# Reading a minibinder's interface with a C1q domain

An arginine on one strand of the target lay within reach of both helices of a 71-residue minibinder. That target was a C1q domain-containing protein from an amniote. Every structure and outcome we will discuss was computed by prediction, and none was measured.

The target: VAFYAGLKNPHEGYEVLKFDDVVPNLGNNYDATSKFTCNIPGTYFFTYHVLMRGGDGTSMWADLCKNGQVRASAIAQDADQNYDYASNSVILHLDAGDEVFIKLDGGKAHGGNSNKYSTFSGFIIYSD

The starting binder: QKEALIRIYELELSAKRRLIRFIERKLRKARAKAATSSKARREARSLARKRQKNREAFEFAEAELIEVRRQ

The two are predicted to dock like this:
Amino acid sequence: VAFYAGLKNPHEGYEVLKFDDVVPNLGNNYDATSKFTCNIPGTYFFTYHVLMRGGDGTSMWADLCKNGQVRASAIAQDADQNYDYASNSVILHLDAGDEVFIKLDGGKAHGGNSNKYSTFSGFIIYSD
Amino acid sequence: QKEALIRIYELELSAKRRLIRFIERKLRKARAKAATSSKARREARSLARKRQKNREAFEFAEAELIEVRRQ
């Protein structure tokens, strides 16, 4: 189980980020809802990188959520330029049916078309 | 493998604690200005929500580590 997806379109506010530029999706666990859905219970690694689009004095927060509950947060803050990243990684135990997704908690995410400026990826470390 | 996993969880918890302290620092600054700035007041409320979410994420990761150690 492994996936790697890029963010094509810009997002803002409090939206789930739709990483719809899907590259590898081994096990087909990442889908059109832009969520990773666990099939095999186990211990997983996730990482995400979101390119901020904003003006001076703005910030962007990007949360990794498991079943709607925040399990990691990342922050980008624009001091004088529009090019900054919010990124984090997390290890999570998942049961079958658990969903993992990235959600904005304020700010603006830059769209990258097929350039993979912003990415969400993960893989299983070991199964239960 | 278990020992390596425990160490990784410990590093994750340490990083989460540092993020929470960073949020708390920003929150104190926003609260200091809240009486005279509606922008700072809104920022303080937002930071308080973010602090709580990250405290809960820390507690969850801590519980996962406890479970790993018991196995």

The arginine was target R71. To one side, the target offered W61, I75 and the acidic D63 and D105, and to the other, I91, H93 and Y126. Each candidate carried binder substitutions made on the best design so far, which we will call the parent sequence.

## E12D+R49E

Binder E12 grazed target V90 and I91, and binder R49 grazed Y14 and D105. The substitutions were predicted to be roughly neutral for binding and were not kept. D12 brushed target S89 and V90, while E49 had no lasting partner. Such faint contacts probably left little to lose.

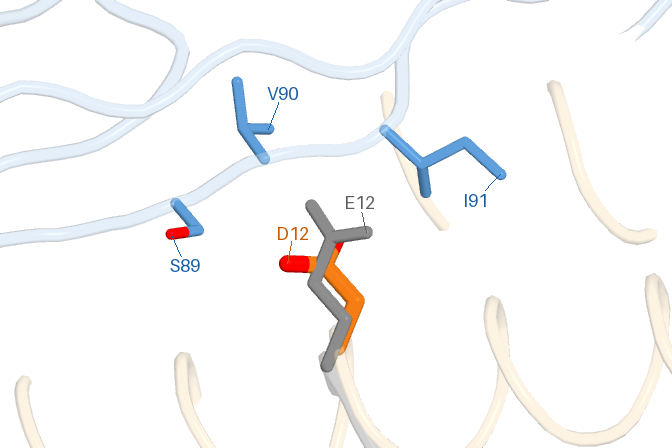
E12D beside target S89, V90 and I91, with the old side chain gray, the new one orange and target residues blue. Here and below, any dashes link polar atoms that lie close in one sampled model; the discussion ignores those that don't recur across predictions.

## R49Y+E64F

Binder R49 lightly touched target Y14 and D105, and binder E64 hydrogen-bonded to the H93 backbone. Set against the parent sequence, this candidate was a far weaker predicted binder. No reliable pose emerged, perhaps partly because phenylalanine cannot make that hydrogen bond.

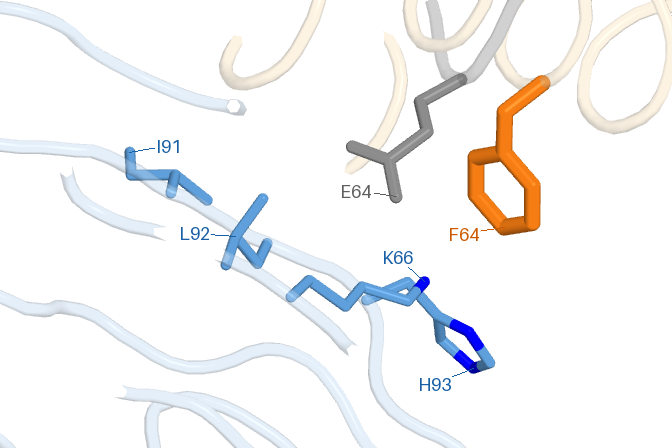
E64F beside target K66, I91, L92 and H93.

## N54Q+E64N

Binder N54 hydrogen-bonded to target S73, as E64 did to the target's H93 backbone. Modelled binding strength seemed far lower than for the parent sequence. The binder's placement was uncertain. Both side chains stayed polar, but their altered lengths may have spoiled the bonding geometry.

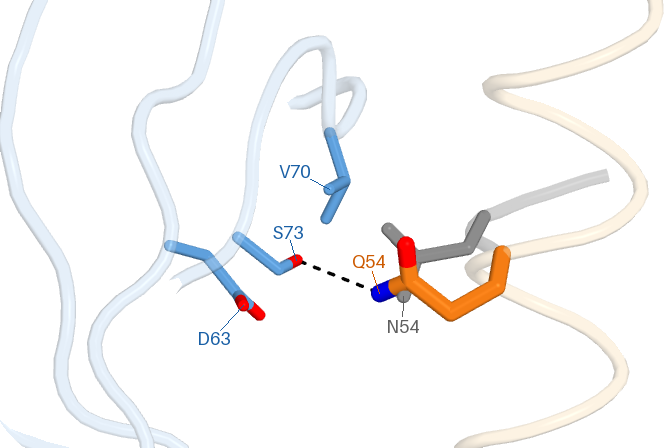
N54Q beside target D63, V70 and S73.

## N54K+F60A

Here binder N54, the partner of target S73, changed along with F60, which rested on target K66 and R71. The pair was predicted to be detrimental to binding. Without a dependable pose, we can only suspect that lysine fitted poorly or alanine left a gap.

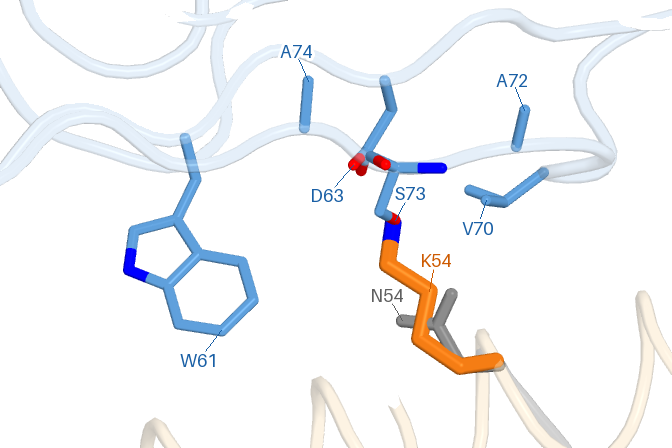
N54K laid onto the earlier pose, near target W61, D63, V70 and S73.

## E56R+E64K

Binder E56 skimmed target Q69 and R71, while E64 bonded to the target's H93 backbone. This candidate was a much weaker computed binder than the parent sequence. It found no clear placement, possibly because two acids had become bases near the positive target R71.

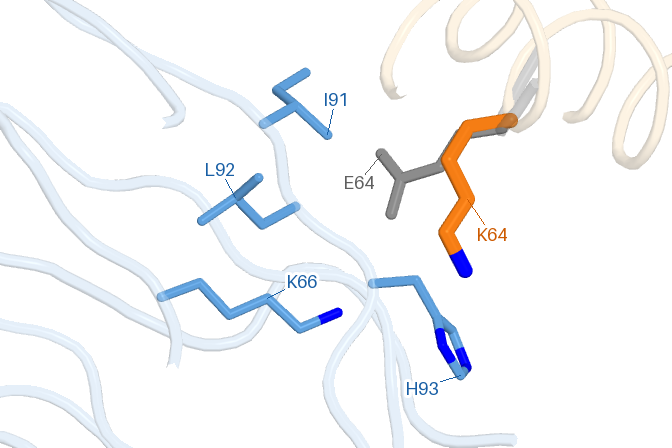
E64K laid onto the earlier pose, near target K66, I91, L92 and H93.

## K50A+N54S

Binder K50 lay against target W61 and held D105 through a salt bridge and a backbone hydrogen bond. Binder N54 bonded to target S73. Predicted binding fell far below that of the parent sequence. The pose was unresolved, and the shorter side chains plausibly could not reach those partners.

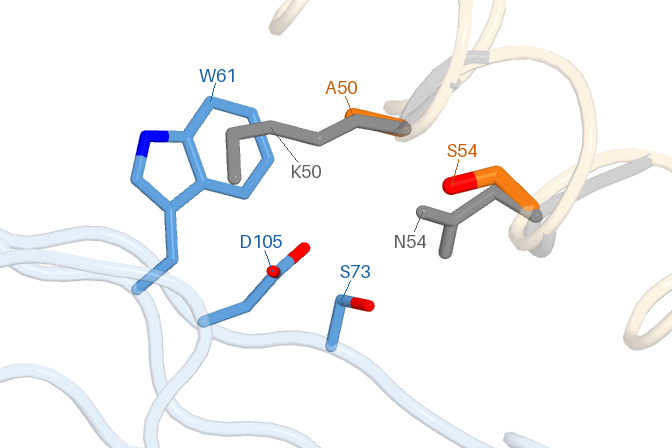
K50A+N54S laid onto the earlier pose, near target W61, S73 and D105.

## I8T+F60K

Binder I8 leaned on target I91, and F60 on target K66 and R71. Together, the substitutions were predicted to harm binding. No trustworthy pose resulted. Both reduced hydrophobic surface, and lysine added positive charge beside basic residues, so either could have contributed.

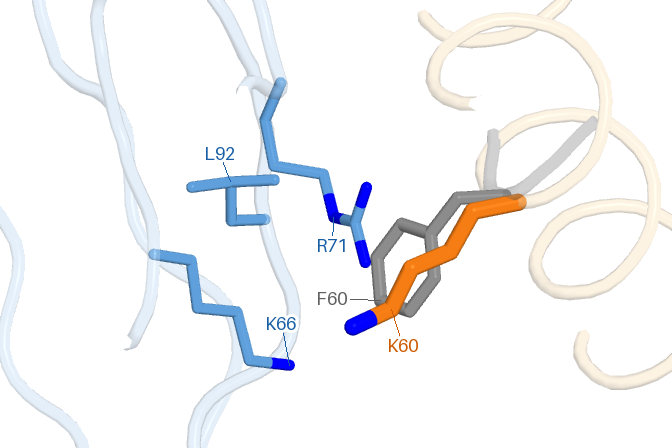
F60K laid onto the earlier pose, near target K66, R71 and L92.

## E56D+A57L

Binder E56 only brushed target Q69 and R71, whereas its neighbour A57 sat against R71. Compared with the parent sequence, this was a far weaker modelled binder. Its contacts could not be assigned reliably, though leucine may have been too bulky for alanine's space.

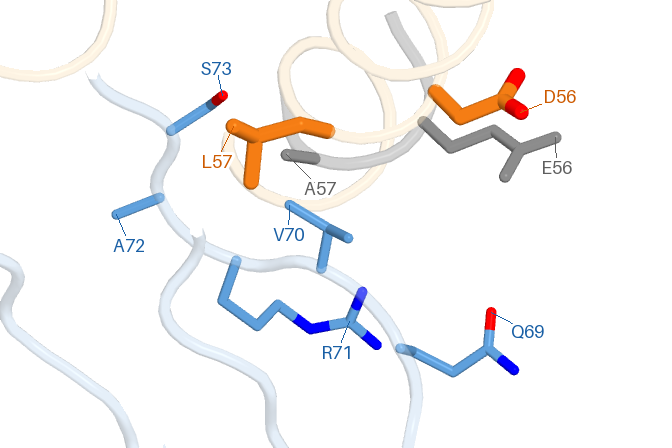
E56D+A57L beside target Q69, V70, R71, A72 and S73.

## S46H+K53E

Binder S46 had no steady contact, while K53 touched target V70 and formed a salt bridge with D105. Predicted binding strength seemed far higher than for the parent sequence, and both substitutions were carried forward.

H46 now lay against target W61 and D105 and hydrogen-bonded to the D105 backbone. E53 kept the V70 contact but sat near the like charges of target D63 and D105. Binder K50 traded its backbone hydrogen bond to D105 for a salt bridge with target D63. The new contacts may have outweighed any repulsion, although neither substitution was tested alone.

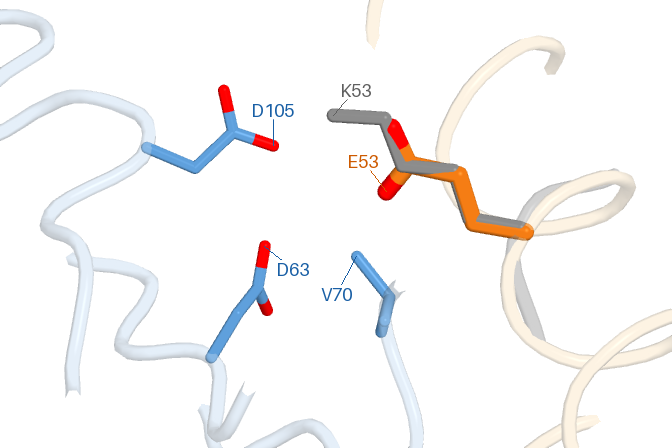
K53E beside target D63, V70 and D105.

## K16R+E53D

Binder K16 hydrogen-bonded to the backbone of target R71, and E53 rested on target V70. These substitutions were predicted to be strongly detrimental. No convincing pose appeared. Since both charges were preserved, side-chain length or shape probably mattered.

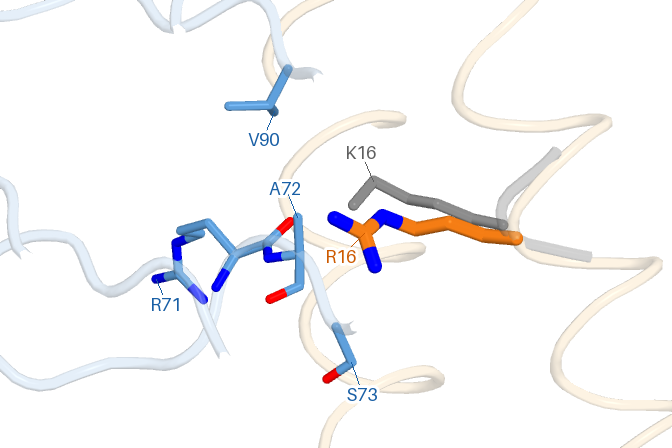
K16R laid onto the earlier pose, near target R71, A72, S73 and V90.

## N54S+F60D

Binder N54 bonded to target S73, and F60 covered target K66 and R71. The candidate was a weaker predicted binder than the parent sequence. D60 touched R71 and formed a salt bridge with it, but S54 had no steady partner, and binder E64 lost its bond to target H93. The charge pair apparently did not repay those losses.

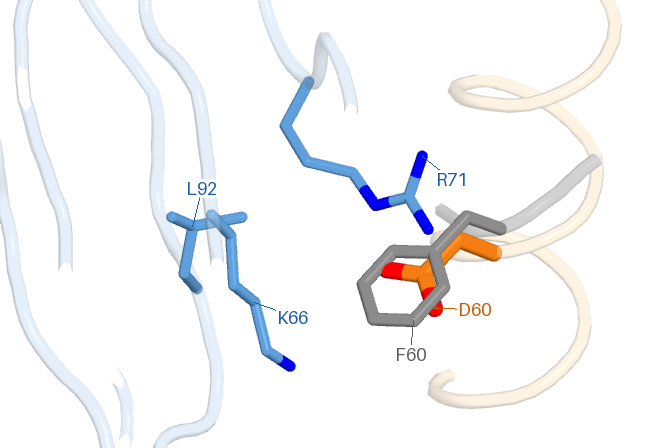
F60D beside target K66, R71 and L92.

## Q1S+F60L

Binder Q1, at the chain's tip, had no stable contact, while F60 lay on target K66 and R71. Computed binding seemed stronger than for the parent sequence, so this candidate took its place.

S1 remained unengaged, and L60 settled against target Q69 and R71. Binder E56 gained a hydrogen bond to Q69 and E64 a salt bridge with R71, although binder K50 stopped packing against target D105. Leucine may have left room for those polar contacts, but its effect was not separated from that of Q1S.

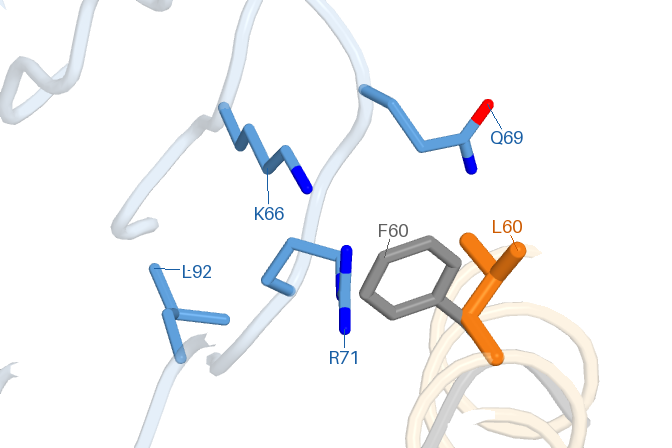
F60L beside target K66, Q69, R71 and L92.

## K50A+E64A

By now, binder K50 touched target W61 and paired with D63 and D105, while binder E64 engaged target R71 and H93. The two alanines were predicted to damage binding severely. The pose became uncertain, plausibly because salt bridges were removed at two separate patches.

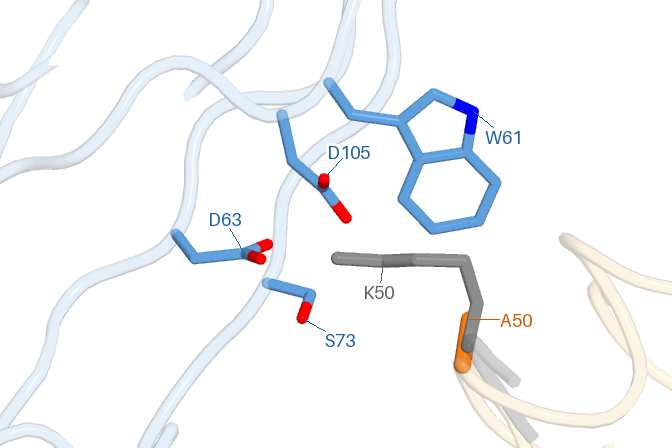
K50A beside target W61, D63, S73 and D105.

## L47Q+R49L

Binder L47 just reached target W61, and R49 now formed a salt bridge with target D105. Against the parent sequence, this was a much weaker predicted binder. Q47 still grazed W61, while L49 had no steady contact. Losing the bridge may have mattered, though the contacts hardly explained so large a drop.

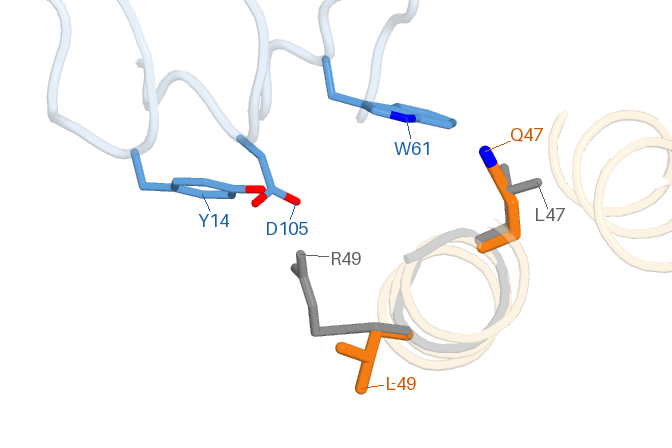
L47Q+R49L beside target Y14, W61 and D105.

## E56R+A57E

Binder E56 hydrogen-bonded to target Q69, and A57 nestled against target R71. Expected binding strength was far lower than for the parent sequence. There was no reliable pose to inspect, but a lost bond at 56 or crowding at 57 could have been responsible.

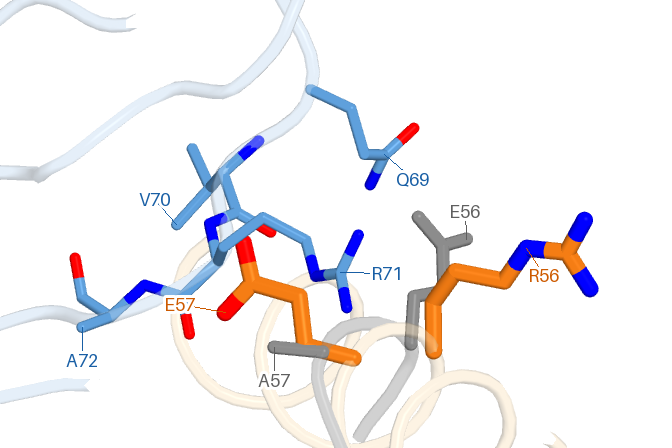
E56R+A57E laid onto the earlier pose, near target Q69, V70, R71 and A72.

## E53D+A57M

Binder E53 touched target V70, and A57 touched target R71. The pair was predicted to be highly detrimental. M57 spread over target V70, R71 and A72, while D53 lost V70 yet stayed near the target's acids. Binder H46 lost its packing against target W61 and a hydrogen bond to D105. Added bulk may have shifted the helix, or aspartate may have been too short.

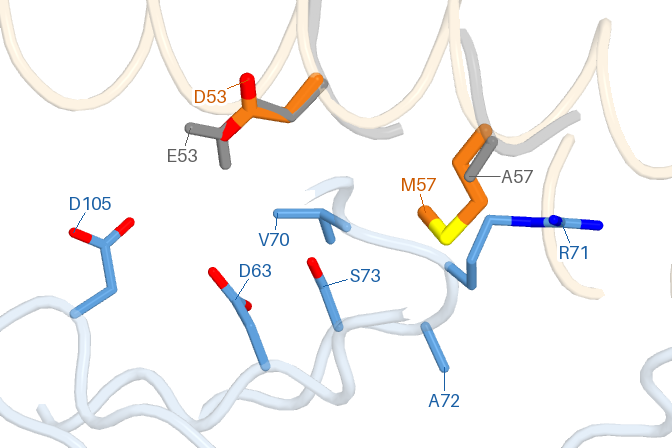
E53D+A57M beside target D63, V70, R71, A72 and D105.

## K39R+E64W

Binder K39 had no regular partner, whereas E64 bridged to target R71 and bonded to the H93 backbone. This candidate was a far weaker modelled binder than the parent sequence. R39 hydrogen-bonded to the backbone of target G57, but W64 merely rested on H93, and binder E56 and L60 both lost target Q69. The new bond probably could not offset the disruption around R71.

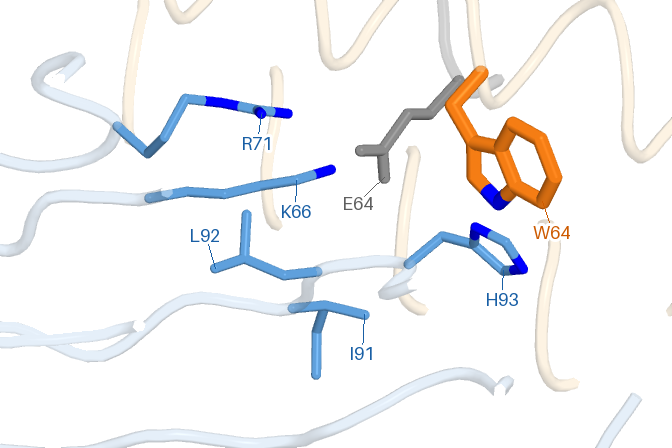
E64W beside target K66, R71, I91, L92 and H93.

## E56R+L60V

Binder E56 bonded to target Q69, and L60 lay across target Q69 and R71. Predicted binding seemed weaker than for the parent sequence. R56 had no lasting contact, and V60 reached only R71, so losing hold of Q69 was a likely cost.

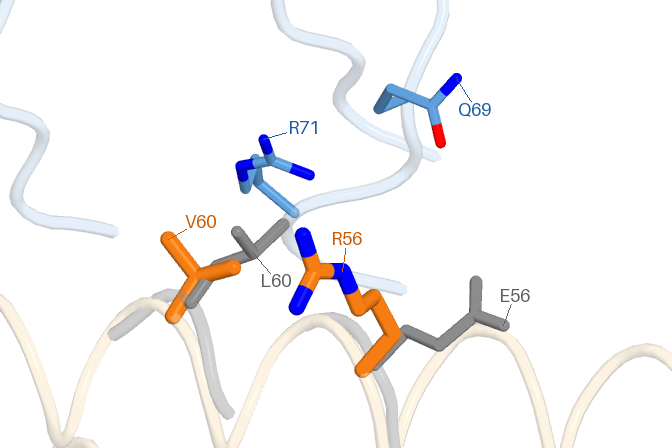
E56R+L60V beside target Q69 and R71.

## S46H+K53E+Q1S+F60L

The best design carried these four substitutions. Its modelled interface was confident, and it was predicted to bind far better than the starting binder.

Its sequence: SKEALIRIYELELSAKRRLIRFIERKLRKARAKAATSSKARREARHLARKRQENREAFELAEAELIEVRRQ

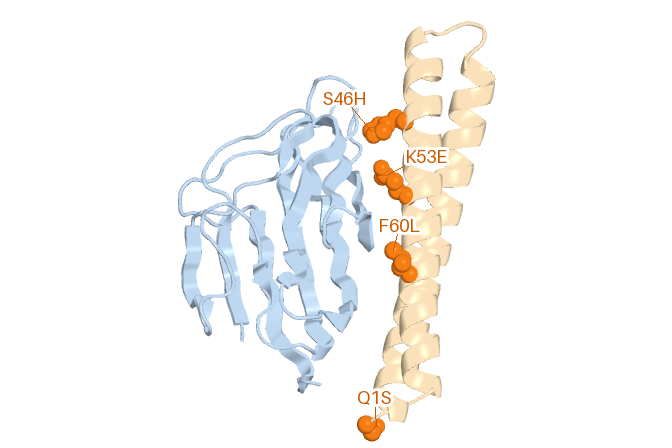
The final complex, with the target pale blue, the binder pale orange and the side chains changed by Q1S+S46H+K53E+F60L as orange spheres.

So what did this target want? Around target W61, D63 and D105, the predictions favored binder H46, R49 and K50, offering a ring, hydrogen bonds and positive charge, with E53 reaching target V70 and N54 bonding to target S73. Around target Q69, R71 and H93, they favored a small alanine at binder position 57, leucine at 60 and glutamates at 56 and 64.

The binder's first helix supplied backbone hydrogen bonds through E12 and K16, and packing through L5, I8, Y9, L19, F22, I23 and K26, though most of those positions were never varied.

Because substitutions came in pairs, advice on any single position remained an inference. Still, the predictions consistently disfavored candidates that enlarged binder A57, replaced K50, N54, E56 or E64, shortened E53, or made position 60 small or charged.